The target is the ferredoxin component of the naphthalene 1,2-dioxygenase/salicylate 5-hydroxylase systems from Actinomycetota.

Target sequence: MTADWVAVATTKELSRRRKLRVELDGVAIALFQAQDRVYAFADLCVHQDRSLSRGTLLHGKVICPGHQWQFDLETGYEADQDRCQPVYPVRVDESGTVYVNPTPRESPLHTGEEARA

Starting minibinder sequence: GKLSPKEQEVFEEFMQNLPDDPDVDEEMIRELKKMRGELLKEFEAFIAKMRKEKPGEREFARHYVRFARRMLRFLKRILRAIKRRLGLHRNQ

All structures and binding effects here come from computation, not measurement.

Problem 1. How does Arg58His + Arg62Asn, in helix 3, affect the starting binder?

Solution. It is predicted to impair binding and is dropped. Neither the mutant nor the parent sequence can be placed reliably on the target, so contacts offer no explanation.

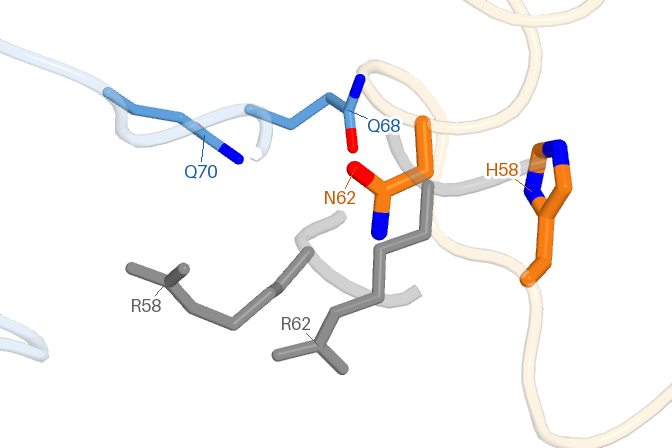
Arg58His + Arg62Asn near target Gln68 and Gln70, with the old binder overlaid on the new pose (old side chains gray, new orange, target residues blue). Here and below, any dashes link polar atoms that lie close in one sampled model; the discussion ignores those that don't recur across predictions.

Problem 2. What does Tyr64Phe do in helix 3?

Solution. The calculation favors it, and it becomes the parent sequence. The binder now adopts a defined position, with Phe64 against target Thr56 and Leu58. This largely nonpolar patch of strand may prefer a ring without a hydroxyl.

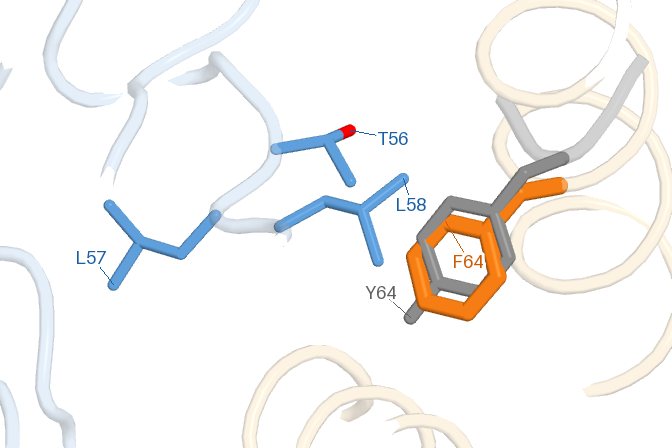
Tyr64Phe with target Thr56, Leu57 and Leu58.

Problem 3. How does Glu13Lys fare in helix 1?

Solution. It is predicted to impair binding severely. Glu13 forms a salt bridge with target Arg18 and touches target Leu58, whereas the mutant has no dependable placement. Lysine probably turns attraction to the arginine into repulsion.

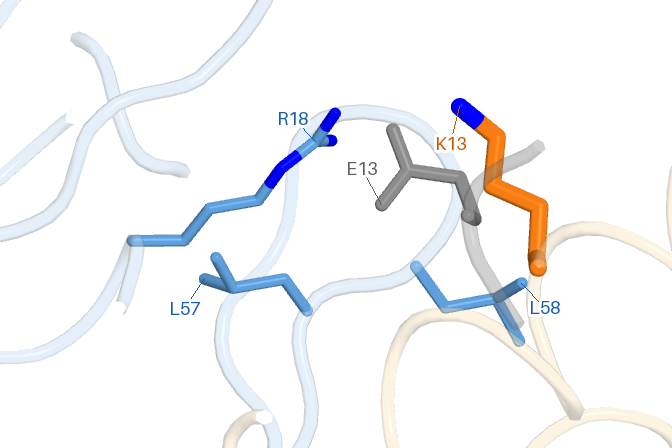
Glu13Lys beside target Arg18, Leu57 and Leu58.

Problem 4. What follows from Asn17Val, one turn further along?

Solution. The calculation strongly disfavors it. Asn17 rests against target Thr56 and hydrogen-bonds to the target's Lys19 and Leu57 backbone. Valine's side chain cannot make such bonds, which may be why the mutant's position becomes uncertain.

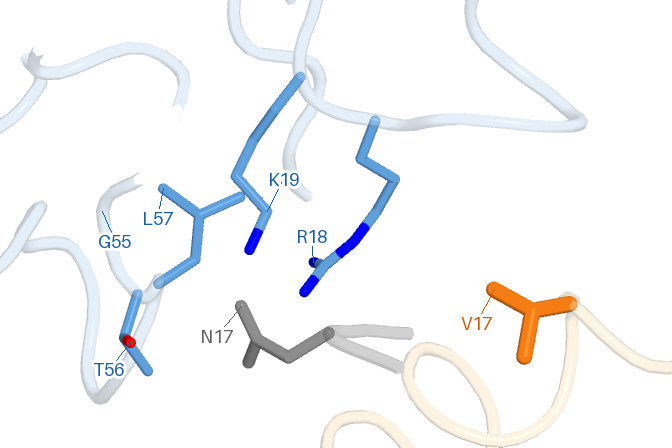
Asn17Val, overlaid on the earlier pose, near target Lys19, Thr56 and Leu57.

Problem 5. What about Asn17Trp + Val24Glu?

Solution. The pair is predicted to impair binding. No reliable complex emerges to preserve Asn17's hydrogen bonds or the backbone bond from loop residue Val24 to target Arg17. Losing asparagine may again matter, but neither substitution is isolated.

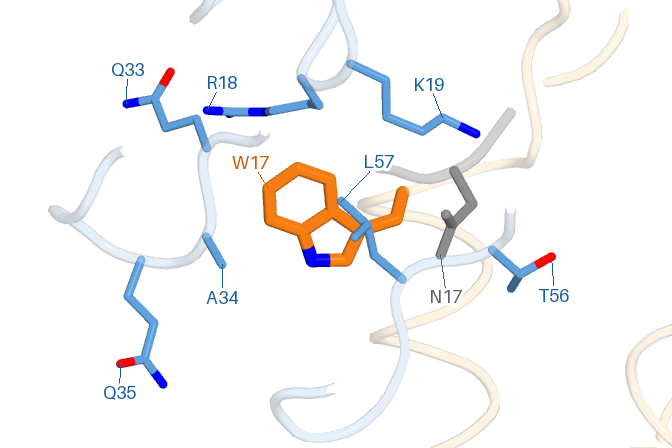
Asn17Trp with target residues including Lys19, Thr56 and Leu57.

Problem 6. How does Val65Ala in helix 3 compare with the parent sequence?

Solution. It is predicted to improve binding and is carried forward. Alanine keeps valine's contacts with target Thr56 and Ile63. Binder Arg66 gains a hydrogen bond to target Gln68, although binder Arg58 now approaches the similarly charged target Lys61. The smaller side chain may let the helix seat better.

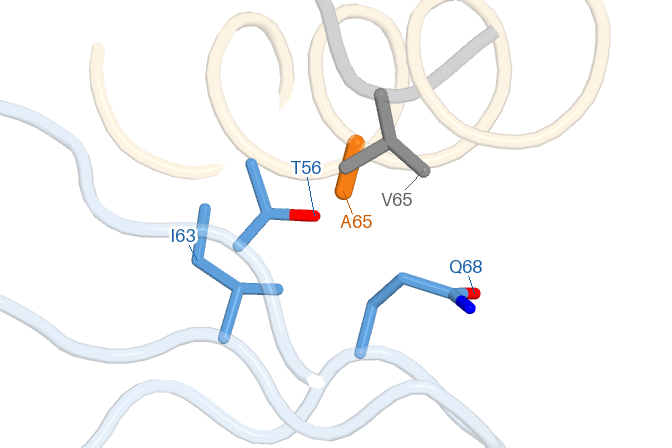
Val65Ala with target Thr56, Ile63 and Gln68.

Problem 7. What is the effect of Pro19Met + Arg69Glu?

Solution. Favored by the calculation, this mutant becomes the parent sequence. Pro19 grazes target Arg17, and Met19 brushes target Arg16 as well; position 69 meets target Pro65 either way. Glutamate may suit this arginine-rich surface, but neither substitution can be credited alone.

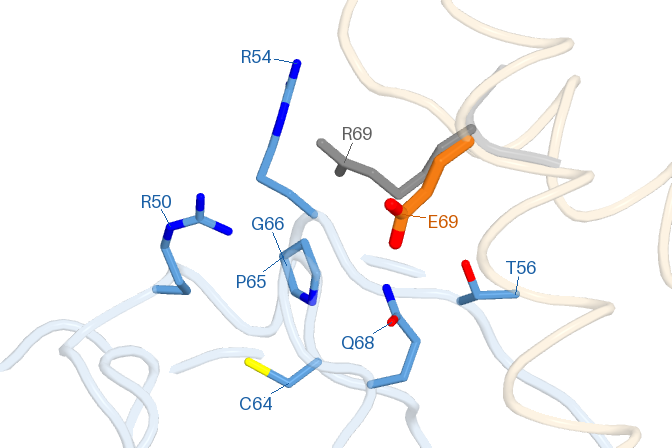
Arg69Glu with target residues including Arg50, Arg54 and Pro65.

Problem 8. What does Lys76Ile do in helix 3?

Solution. Predicted binding is essentially unchanged, so Lys76 stays. Isoleucine removes a positive charge near target Arg54 but finds no lasting contact, suggesting that this repulsion costs little.

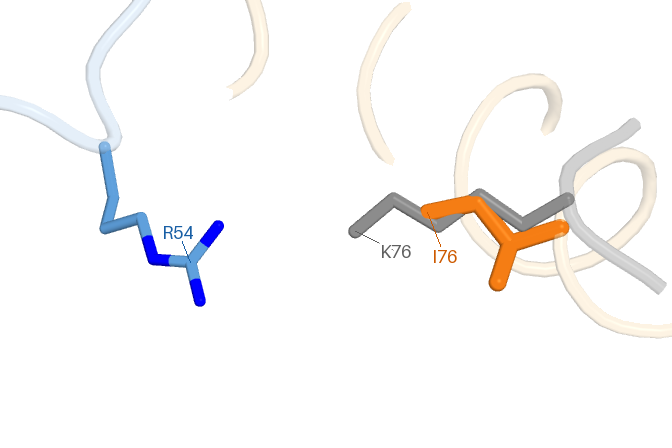
Lys76Ile with target Arg54.

Problem 9. How does Val10Ile fare in helix 1?

Solution. The calculation is indifferent, and Val10 remains. A glancing contact with target His59 becomes fuller, without apparent benefit.

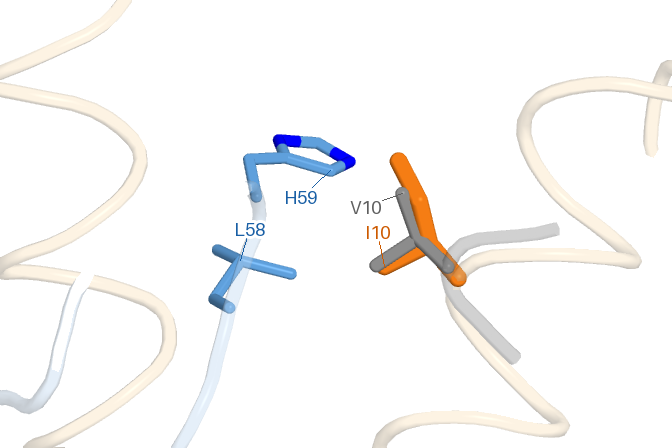
Val10Ile beside target Leu58 and His59.

Problem 10. What happens with Glu26Asp in helix 2?

Solution. Binding is predicted to stay about level, and Glu26 is kept. Both acids form a salt bridge with target Arg16, so the shorter reach seems sufficient.

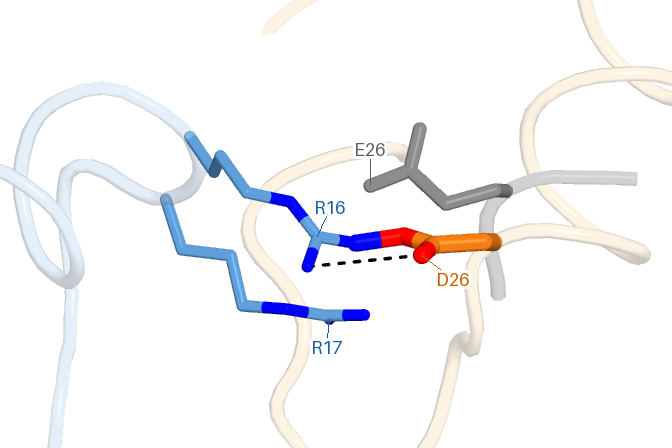
Glu26Asp near target Arg16 and Arg17.

Problem 11. And Glu13Trp + Glu26Asp?

Solution. This pair is disfavored by the calculation. Trp13 lies against target Arg18, Leu57 and Leu58 but gives up glutamate's salt bridge. Position 26 loses its bridge too, while binder Asn17 gains a hydrogen bond to target Lys19. Since Glu26Asp alone is neutral, tryptophan is the likelier cause.

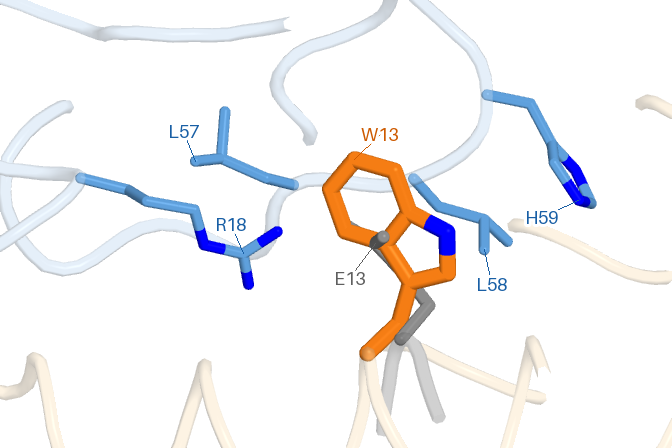
Glu13Trp with target Arg18, Leu57, Leu58 and His59.

Problem 12. What does Glu26Pro do?

Solution. It makes no appreciable predicted difference and is not adopted. Proline only skims target Arg16, so the salt bridge it replaces appears dispensable.

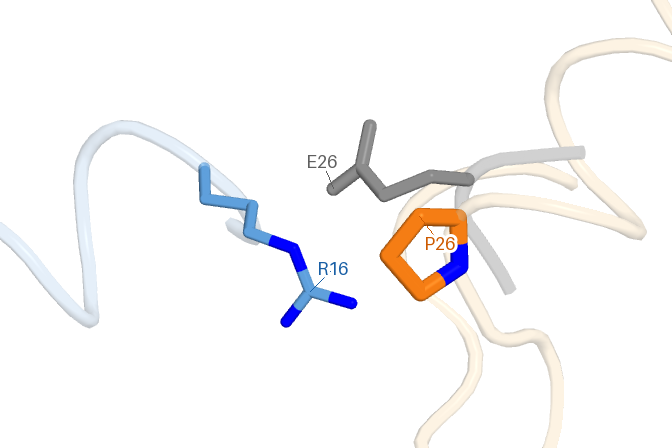
Glu26Pro beside target Arg16.

Problem 13. How does Arg58Pro + Arg62Leu fare?

Solution. It is predicted to impair binding greatly. In the parent sequence, Arg58 forms salt bridges with target Glu78 and Asp80 and a backbone hydrogen bond with target Gln70. Arg62 also pairs with target Asp80 and touches target Gln68. The mutant cannot be placed with confidence, plausibly because these charge pairs vanish; proline may also disturb the helix.

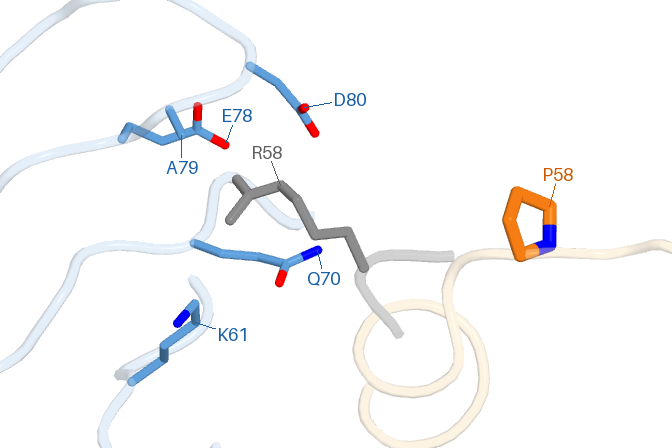
Arg58Pro, overlaid on the earlier pose, near target Lys61, Gln70, Glu78 and Asp80.

Problem 14. What results from Asp20Thr at the end of helix 1?

Solution. The calculation disfavors it. Asp20 lies against target Arg18 and Lys19, holding the arginine by a salt bridge and a hydrogen bond to its backbone. Threonine merely touches target Arg17 and Arg18, apparently a poor exchange for those polar bonds.

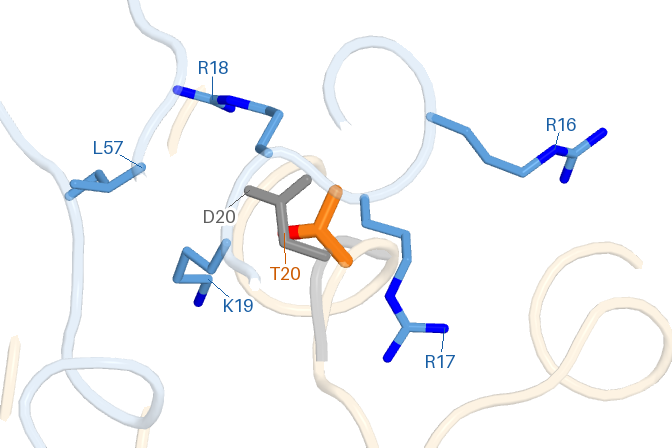
Asp20Thr with target Arg16 through Lys19 and Leu57.

Problem 15. What is the effect of Phe64Arg?

Solution. A large loss of binding is predicted. Arg64 keeps the contact with target Leu58, but both it and binder Ala65 lose target Thr56. New contacts from binder Asn17 to target Lys19 and Leu57 do not compensate. A flexible, charged side chain probably fits this patch poorly.

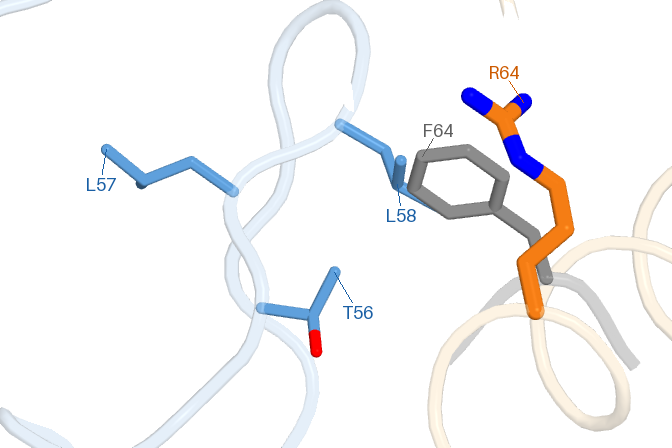
Phe64Arg against target Thr56, Leu57 and Leu58.

Problem 16. How does Asp20Leu + Glu69Ala compare?

Solution. It is heavily disfavored by the calculation. Leu20 touches target Arg17 and Arg18 without aspartate's polar bonds, Ala69 leaves target Pro65, and binder Gln16 loses target Arg18. This agrees with Asp20Thr, though either substitution could contribute.

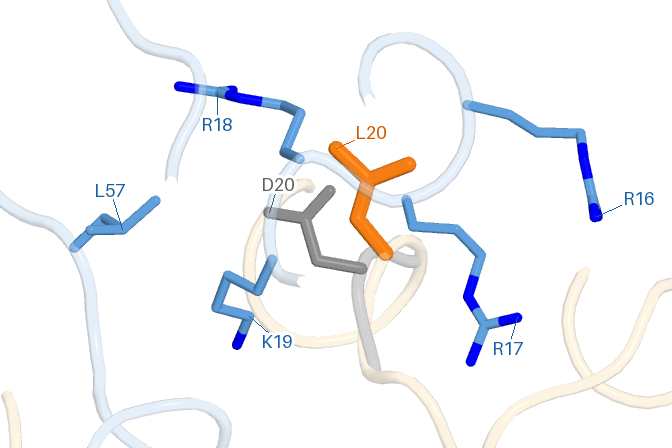
Asp20Leu with target Arg16 through Lys19 and Leu57.

Problem 17. What does Phe64Tyr do in the current parent sequence?

Solution. Restoring tyrosine is predicted to impair binding. The ring still meets target Thr56 and Leu58, but binder Ala65 loses its contact with that threonine. The hydroxyl may shift how the helix sits.

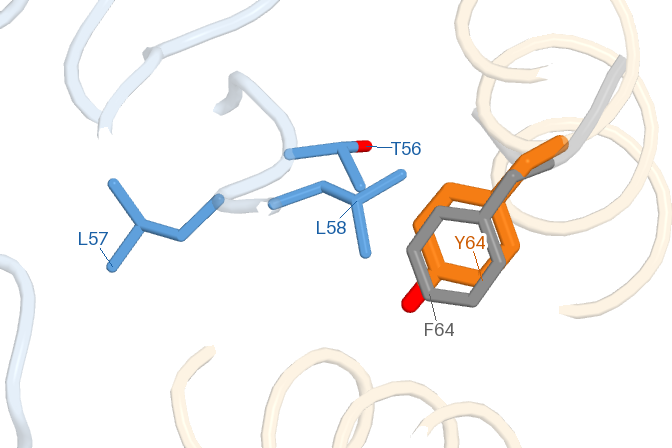
Phe64Tyr beside target Thr56, Leu57 and Leu58.

Problem 18. What happens with Val10Met + Glu13Gln?

Solution. The calculation disfavors the mutant. Met10 makes fuller contact than valine, reaching target Leu58 and His59. Gln13 still touches target Leu58 but offers target Arg18 a hydrogen bond in place of a salt bridge. Lost negative charge would fit all the position 13 mutants, although methionine's share is unknown.

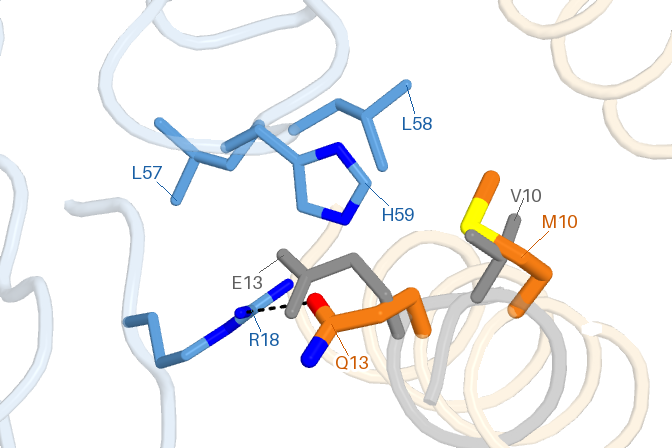
Val10Met + Glu13Gln with target Arg18, Leu57, Leu58 and His59.

The best design is the mutant from Problem 7, which carries Pro19Met + Tyr64Phe + Val65Ala + Arg69Glu and is predicted to bind far better than the start.

Final sequence: GKLSPKEQEVFEEFMQNLMDDPDVDEEMIRELKKMRGELLKEFEAFIAKMRKEKPGEREFARHFARFAERMLRFLKRILRAIKRRLGLHRNQ

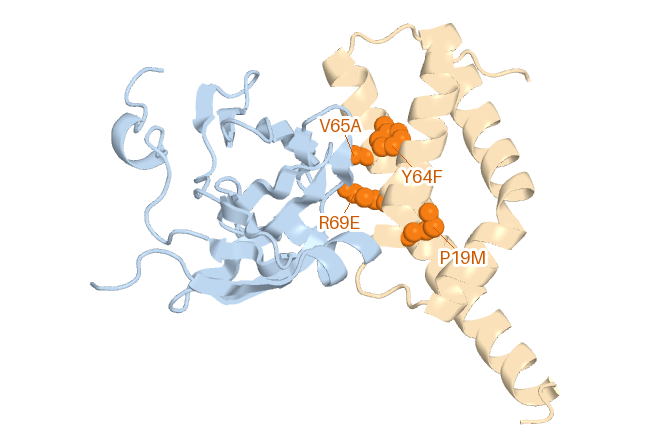
The final complex, with the target pale blue, the binder pale orange and side chains that differ from the start as orange spheres.

The predictions favor a binder that matches the target's charges on both sides of a small nonpolar patch. On that patch, formed by target Thr56, Leu58 and Ile63, they prefer phenylalanine at binder position 64 and a small alanine at 65. In helix 1, they favor the acids Glu13 and Asp20 around target Arg18, with Asn17 hydrogen-bonding to the target backbone. In helix 3, Arg58 and Arg62, tested only together, supply positive charge to the acidic site at target Glu78 and Asp80. Binder Met19 and Glu69 are likewise supported only as a pair.

The calculation argues against removing the acids at 13 or 20, making 17 hydrophobic, replacing both arginines, or putting a hydroxyl or positive charge at 64. Binder positions 10, 26 and 76 tolerate the single substitutions tried, and extra nonpolar contact is not predicted to make up for a lost salt bridge to target Arg18.